The target is cyclin-dependent kinase 20.

Target sequence: MDQYIVLGRIGEGAHGVVFKAKDRETGEMVALKKVPLRRPEEGVPPQTLREIKALREIEDHPHVVRLRAAFAQGPAVVLAFDFLVGDLGGLLRAAPAPLPPPRVRALLAMTLRGLGHCHRQRILHRDLKPANLLLDGTGRLKLADFGLARVLATPRGRPYSHQVATRWYRAPELLYGARHYDEGVDLW

Starting binder: MEEEEEEEEIEELEIDIELLDKLLELSKDPEKLKEFLKRLGISPGFQRIIIKVVRIIRRYMEKR

Structure prediction before any mutation:
């Protein structure tokens, strides 16, 4: 059943508990974020769904955390990520002196590249803070915690009908409605 | 049309040392930083996010 060997608990917050684990098949280190389902009848919390959708849309970038898997485990949903050793908050607290300008520029560049990648895929992260800017063992930065991310729709001022019609193309009444919007006919 | 041109410019922006130093310099005045990002064609949502990131990263240049 479990593909992972839990090695220990590394964090806890309002949204769940984070465990350090090892992938049984690859030996790679992972972080398991376990989000309990507090109301079984309501299913996965909206914030968790938003995070999953956002991360699947922007997967495969050096400066965005990779969601490896999402699965149910009893009364919880588990999100598996690559394990990252630190964050900018920890770096700020541990630094005895200001960072040299080249390192500050590198951190900013990596953050902007991650944000630019999200923007090209029309995703806004919206909860950026030092704790959500993770660092790997080589000092590379990755954006994390997309629970408050927003998927941008078509630019404002453009008719949404084409994209809405395309998105809703699968249902006849929606395709019908797109052509009859101004008529106000509810045939379905 | 203007939005389409600005979006293309944003997607083609090179992140180089001159841009990074400009952003860090402008972080001292959030209003000027916002105007600079606006002239680059960056959407309002991303303007706010970039301003926040630049201010977070700038803290590593300071004593604290």
């Amino acid at each position: 059943m479990d593909q992972y060997i839990v090695l220990g608990r590394i964090g806890e917050g309002a949204h769940g508990v984070v465990f350090k684990a090892k992938d049984r098949e690859t030996g790679e280190m992972v972080a398991l974020k376990k989000v309990p389902l507090r109301r079984p009848e309501e299913g996965v919390p909206p914030q968790t769904l938003r995070e999953i959708k956002a991360l699947r849309e922007i997967e495969d970038h050096p400066h965005v955390v990779r969601l490896r898997a999402a699965f149910a485990q009893g009364p919880a949903v588990v999100l598996a990520f690559d394990f990252l050793v630190g964050d900018l908050g920890g770096l700020l607290r541990a630094a005895p002196a200001p960072l040299p300008p080249p390192r500050v520029r590198a951190l900013l560049a990596m953050t902007l590249r991650g944000l630019g990648h999200c923007h090209r895929q029309r995703i806004l992260h919206r909860d950026l803070k030092p704790a959500n800017l993770l660092l790997d063992g080589t000092g590379r930065l990755k954006l994390a915690d997309f629970g408050l991310a927003r998927v941008l729709a078509t630019p404002r001022g453009r008719p949404y009908s084409h994209q809405v019609a395309t998105r809703w193309y699968r249902a006849p009444e929606l395709l019908y409605g797109a052509r009859h919007y101004d008529e106000g006919v509810d045939l379905w | 049309m203007e939005e389409e041109e600005e979006e293309e410019e944003i997607e083609e922006l090179e992140i180089d040392i001159e841009l990074l130093d400009k952003l860090l310099e402008l972080s001292k005045d959030p209003e000027k930083l916002k105007e600079f990002l606006k002239r680059l064609g960056i959407s309002p949502g991303f303007q706010r996010i970039i301003i926040k990131v630049v201010r977070i990263i700038r803290r590593y240049m300071e004593k604290r």

All structures and binding outcomes here are computed predictions, not laboratory measurements.

## Step 1: positions 23, 46 and 60

Together, the binder substitutions p.Leu23Tyr, p.Phe46Tyr and p.Tyr60His are predicted to be harmful, so the starting binder remains the parent sequence. In helix 3, His60 loses the tyrosine's hydrogen bond to the target's Leu88 backbone and its contacts with Leu91 and Leu99. Binder Tyr46 hydrogen-bonds to target His119 but leaves Leu115 and Leu124. Both leucine-rich patches may disfavor the added polarity.

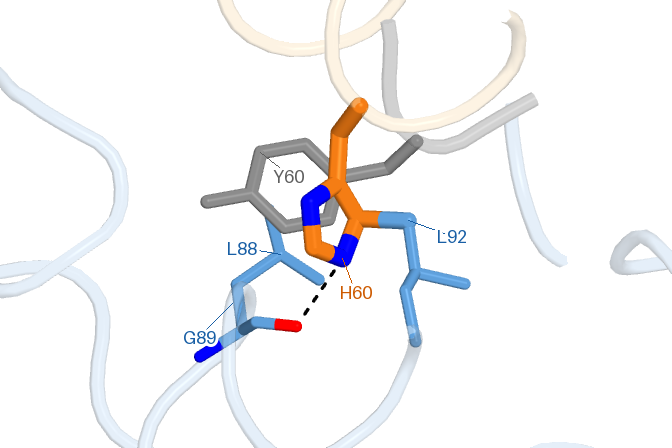
p.Tyr60His beside target Leu88, Gly89 and Leu92, with the old side chain gray, the new one orange and target residues blue. The close-ups each come from a single predicted structure, whose polar contacts are dashed; some don't hold up in repeat predictions, and the text doesn't count them.

## Step 2: positions 7, 17, 46 and 59

With p.Glu7Asp, p.Ile17Phe, p.Phe46Tyr and p.Arg59Glu, the modelled interaction gets much weaker. Binder Tyr46 again gives up target Leu115 and Leu124, and the shifted pose draws binder Tyr60 off target Leu91 and Leu99. Lost hydrophobic packing is a plausible cause, though no substitution is isolated.

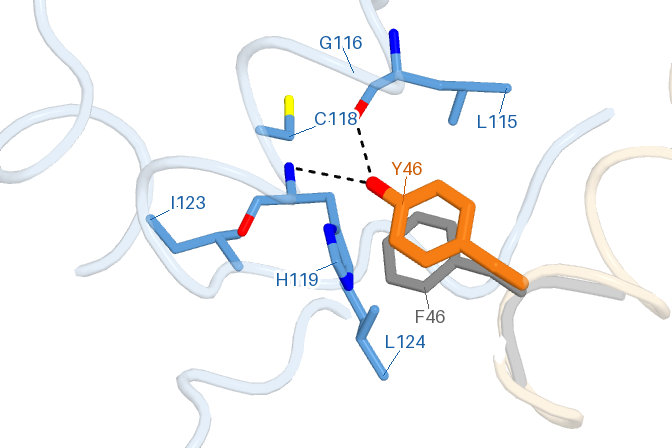
p.Phe46Tyr near target Leu115, His119 and Leu124.

## Step 3: positions 20 and 57

The pair p.Leu20Tyr and p.Ile57Thr is predicted to be very harmful, and yields no reliable binding pose. In the parent sequence, Leu20 on helix 1 and Ile57 on helix 3 both rest against target Leu108 and its neighbors. A bulky ring and a small polar side chain probably fit that surface poorly.

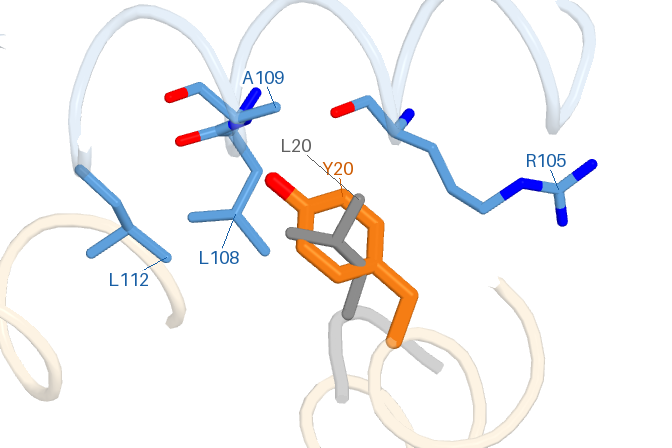
p.Leu20Tyr overlaid on the earlier pose, near target Arg105, Leu108 and Ala109.

## Step 4: positions 53 and 57

Introducing p.Val53Tyr and p.Ile57Met makes the modelled interaction stronger, and this variant becomes the parent sequence. Binder Tyr53 keeps valine's contacts with target Thr111 and Leu128, adds Leu88, Leu108 and Leu133, and hydrogen-bonds to Thr111. Binder Met57 trades target Val104 for Leu88 and Leu92. The longer side chains seem to fill the hydrophobic surface better, outweighing hydrogen bonds lost elsewhere.

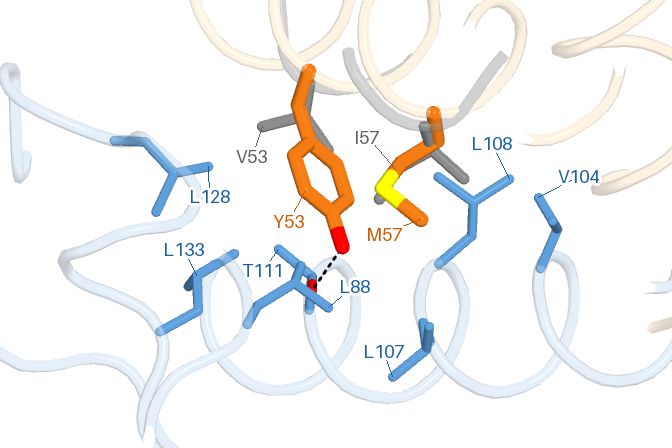
p.Val53Tyr and p.Ile57Met among target Leu88, Leu108, Thr111 and Leu133.

## Step 5: positions 13, 42, 61 and 64

The set p.Leu13Glu, p.Ile42Val, p.Met61Leu and p.Arg64Gln is predicted to be harmful. In the binder's loops, Glu13 loses leucine's contact with target Trp168, and Gln64 loses arginine's hydrogen bond to the target's Ala95 backbone. Binder Val42 and Leu61 keep their predecessors' partners, making them less likely culprits.

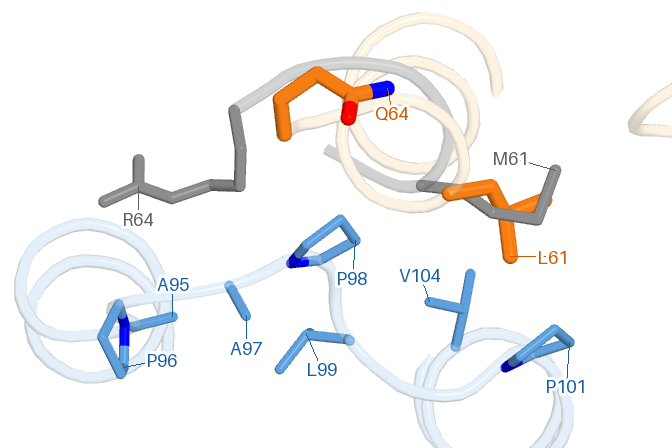
p.Met61Leu and p.Arg64Gln beside target Ala95, Pro98, Pro101 and Val104.

## Step 6: positions 18 and 42

After p.Glu18Arg and p.Ile42Tyr, the modelled interaction is far weaker. Binder Arg18 reaches target Tyr176 and binder Tyr42 stays on target Trp168, so local contacts do not explain the drop. The cost may lie in helix 3, where binder Ile49 leaves target Leu115 and binder Met57 leaves target Leu92 and Leu108.

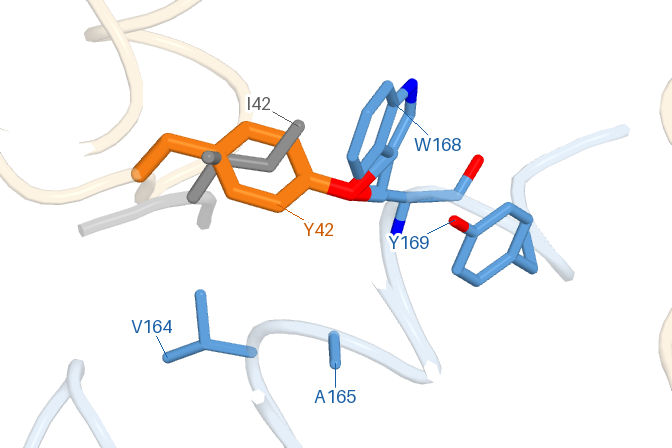
p.Ile42Tyr near target Val164, Trp168 and Tyr169.

## Step 7: positions 8, 54 and 60

Combining p.Glu8Arg, p.Val54Ala and p.Tyr60Phe weakens the modelled interaction. Binder Phe60 gains packing against target Leu88, Leu91 and Leu99, while the other two positions contribute little contact before or after. However, binder Tyr53 loses target Leu108 and its hydrogen bond to Thr111, which may outweigh that gain.

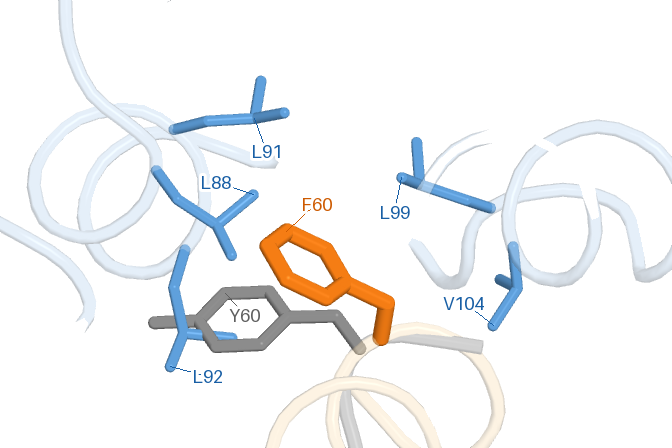
p.Tyr60Phe among target Leu88, Leu91, Leu92 and Leu99.

## Step 8: positions 7, 53 and 60

The substitutions p.Glu7Gln, p.Tyr53Val and p.Tyr60Leu are predicted to be helpful as a group, and all enter the parent sequence. Binder Leu60 nestles among target Leu88, Leu91, Leu92 and Leu99, where tyrosine packed only against Leu92. Binder Val53 retains just target Thr111, and binder Gln7 has no lasting partner. A better match to the leucine cluster plausibly offsets the smaller residue at 53.

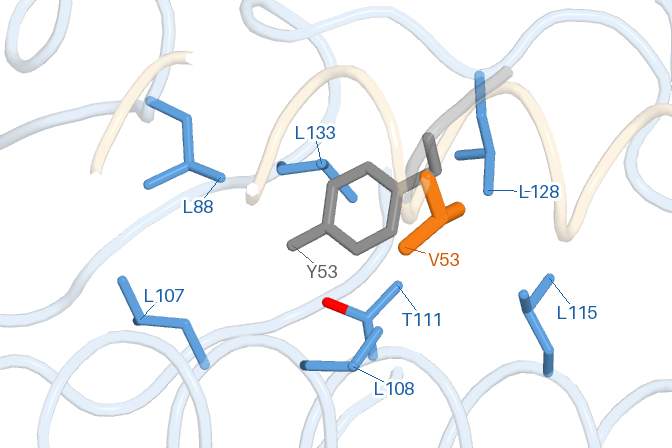
p.Tyr53Val facing target Leu108, Thr111 and Leu128.

## Step 9: positions 20, 41 and 61

Making p.Leu20Glu, p.Gly41Arg and p.Met61Tyr is predicted to be very harmful, and the binder can no longer be placed with confidence. Binder Leu20 normally covers target Arg105, Leu108 and Ala109. Burying a carboxylate there is probably costly despite the nearby arginine, although the other substitutions may contribute.

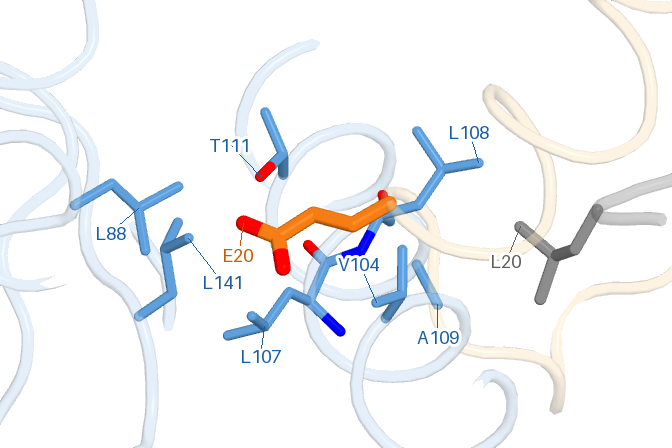
p.Leu20Glu overlaid on the earlier pose, near target Val104, Leu108 and Ala109.

## Step 10: positions 6, 13, 23 and 24

With p.Glu6Gln, p.Leu13Trp, p.Leu23Met and p.Leu24Tyr, the modelled interaction gets weaker. Binder Trp13 finds target Leu115, Gly116, His119 and Trp168. On helix 1, though, Met23 moves from target Leu108 to Leu112, and binder Tyr24 loses target Val104 and Leu108. New loop contacts apparently do not make up for this helix packing.

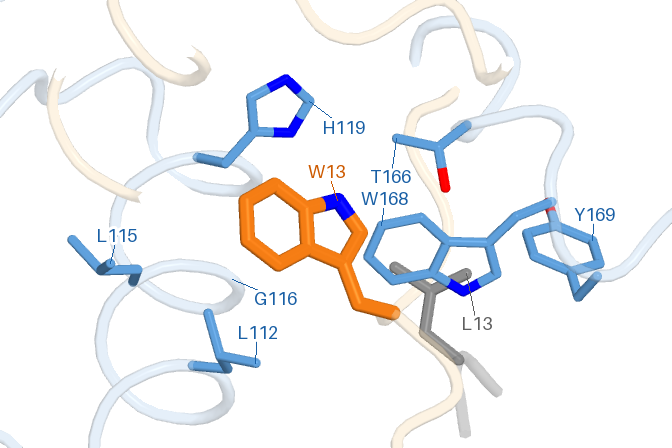
p.Leu13Trp beside target Leu115, His119 and Trp168.

## Step 11: positions 13, 57, 62 and 64

The combination p.Leu13Val, p.Met57Ile, p.Glu62Leu and p.Arg64Val is predicted to be harmless, but brings no gain and is not kept. Binder Ile57 holds target Leu107 and Leu108 while losing Leu88 and Val104. Binder Val13 picks up target Trp168, so gains and losses may cancel.

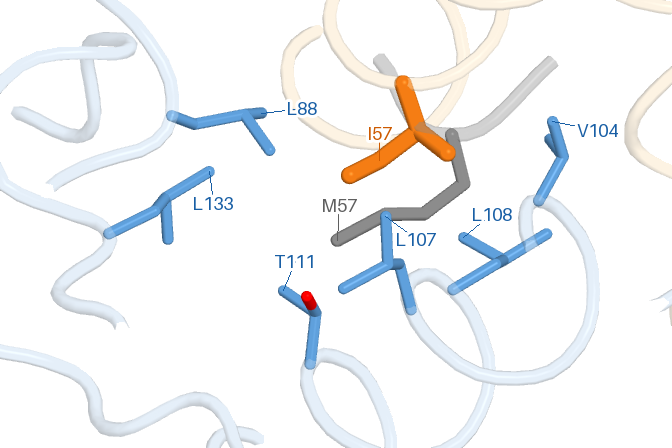
p.Met57Ile among target Leu88, Val104, Leu107 and Leu108.

## Step 12: positions 6, 9, 23 and 49

Applying p.Glu6Thr, p.Glu9Tyr, p.Leu23Gln and p.Ile49Leu leaves the modelled interaction weaker. Binder Tyr9 and Gln23 form hydrogen bonds to target His63 and Tyr176, respectively. Yet binder position 23 abandons target Leu108, and position 49 swaps target Leu115 for His125. The polar gains seem insufficient to replace the lost packing.

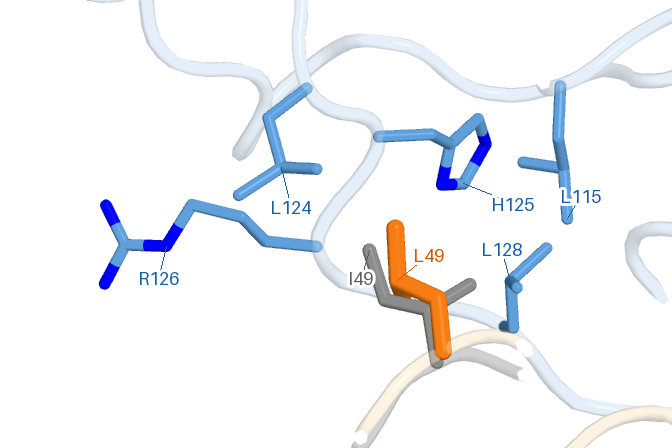
p.Ile49Leu near target Leu115, Leu124, His125 and Leu128.

## Step 13: positions 12, 46, 49 and 61

With p.Glu12Asp, p.Phe46Met, p.Ile49Arg and p.Met61Leu, the modelled interaction gets stronger, giving a new parent sequence. Binder Arg49 still lies along target Leu124 and Leu128 and adds a hydrogen bond to the His125 backbone, despite the like charge of nearby Arg126. Its aliphatic stem and polar tip may suit this loop. Binder Met46 keeps target Leu115 and His119, binder Leu61 adds target Pro101, and binder Asp12 stays peripheral. Their separate effects are unknown.

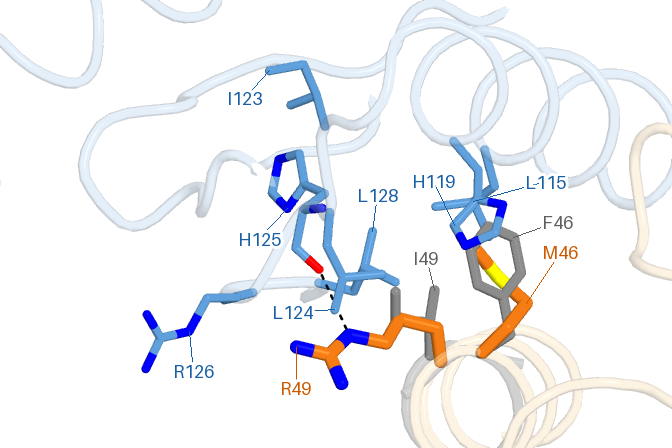
p.Ile49Arg and p.Phe46Met beside target Leu115, His119, His125 and Arg126.

## Step 14: positions 16, 34 and 60

Adding p.Asp16Thr, p.Lys34Ile and p.Leu60Phe leaves the modelled interaction essentially unchanged, and the parent sequence stands. Binder Phe60 meets the same target leucines as Leu60 and keeps the backbone hydrogen bond with target Leu99. Binder Thr16 and Ile34 make no persistent contact. Either nonpolar residue appears to serve at 60 in this background.

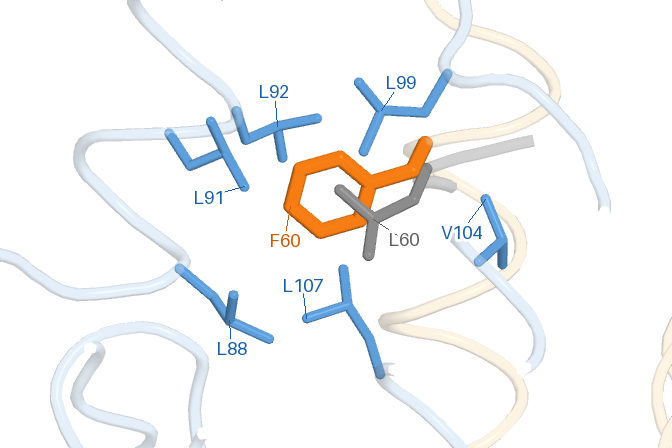
p.Leu60Phe among target Leu88, Leu91, Leu92 and Leu99.

## Step 15: positions 5, 23 and 52

Together, p.Glu5Ile, p.Leu23Thr and p.Lys52Arg are predicted to be very harmful. The shorter, polar Thr23 of the binder only grazes target Leu108, and binder Arg52 loses lysine's hydrogen bond to the target's Leu128 backbone despite keeping the charge. Binder Ile15 also loses target Leu112 and a hydrogen bond to Arg113. These losses probably add up.

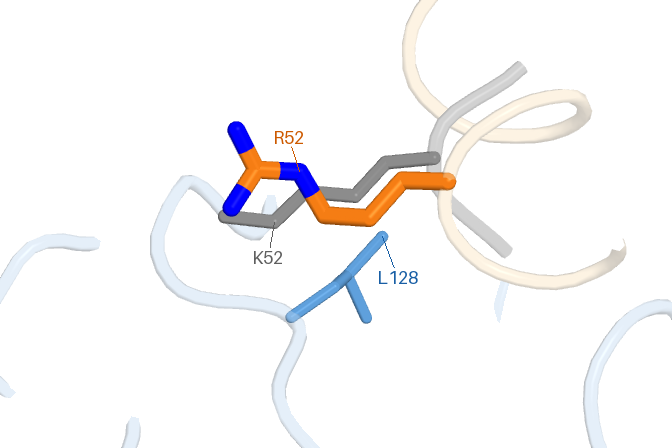
p.Lys52Arg next to target Leu128.

## Step 16: positions 25 and 39

The pair p.Glu25His and p.Arg39Tyr is predicted to be neutral and is not carried forward. Binder His25 gains target Asp182 and Glu183, while Tyr39 on binder helix 2 only brushes target Leu174, where arginine had packed. The exchange appears roughly even.

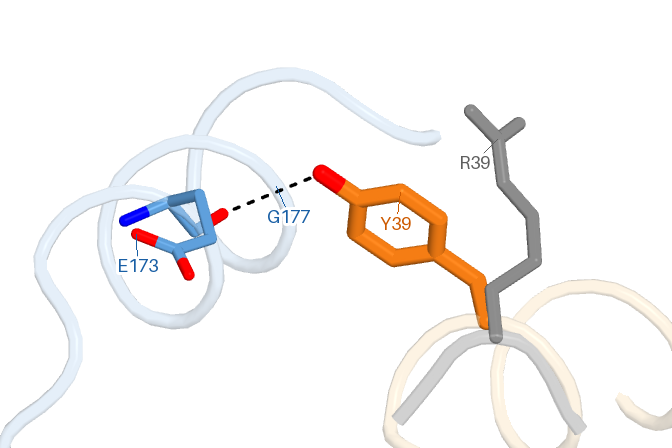
p.Arg39Tyr near target Glu173 and Gly177.

## Step 17: positions 11, 40, 56 and 63

After p.Glu11Arg, p.Leu40Phe, p.Ile56Phe and p.Lys63Arg, the modelled interaction gets much weaker. Reversing the charge at binder position 11 removes a salt bridge to target Arg156 and a hydrogen bond to His119, a likely cost. Binder Phe40 leaves target Trp168 for Arg170 and Leu174, binder Phe56 loses target Lys129, and binder Arg63 moves from target Leu92 to the Ala95–Pro98 loop.

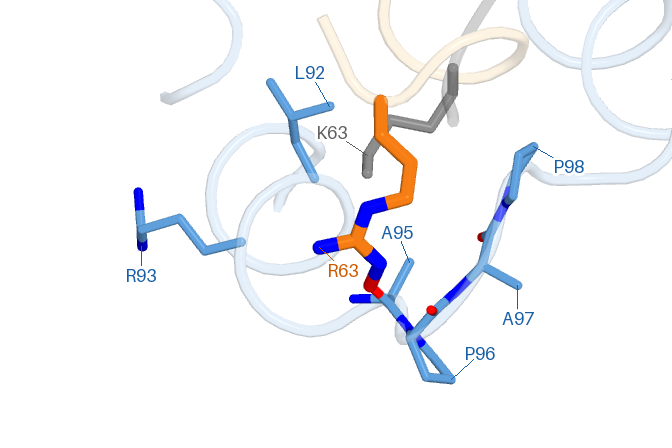
p.Lys63Arg beside target Leu92, Ala95, Pro96 and Pro98.

## The resulting design and the target's preferences

The best design overall comes from step 13 and is predicted to bind far better than the start. It carries p.Glu7Gln, p.Glu12Asp, p.Phe46Met, p.Ile49Arg, p.Ile57Met, p.Tyr60Leu and p.Met61Leu.

Final binder: MEEEEEQEEIEDLEIDIELLDKLLELSKDPEKLKEFLKRLGISPGMQRRIIKVVRIMRRLLEKR

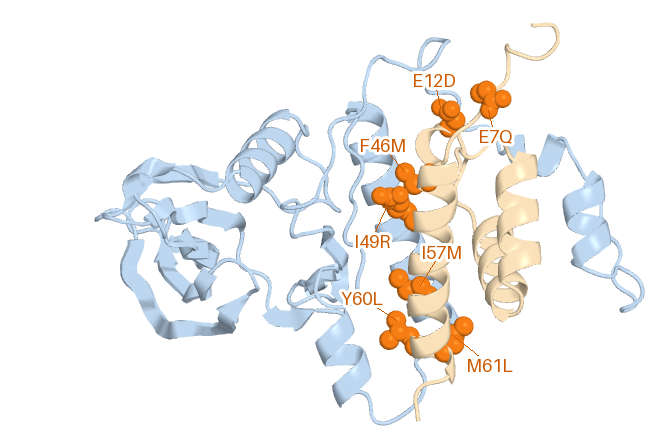
The final complex, with the target pale blue, the binder pale orange and side chains that differ from the start as orange spheres.

The predictions favor a hydrophobic face built from binder helices 1 and 3. Leucines at 20, 23 and 24 cover target Leu108 and its neighbors, alongside methionine or isoleucine at binder position 57. With valine at 53, leucine or phenylalanine at 60 suits the target's leucine cluster. Methionine at 46 and leucine at 61 extend the face.

At the margins, the predictions favor binder Arg49 and Lys52 for hydrogen bonds to the target backbone, and binder Glu11 opposite target Arg156. They disfavor variants with tyrosine or glutamate at 20, polar residues at 23, tyrosine at 24 or 46, or histidine at 60, and those that gain loop contacts at the expense of helix packing. Each preference is inferred from substitutions made in groups.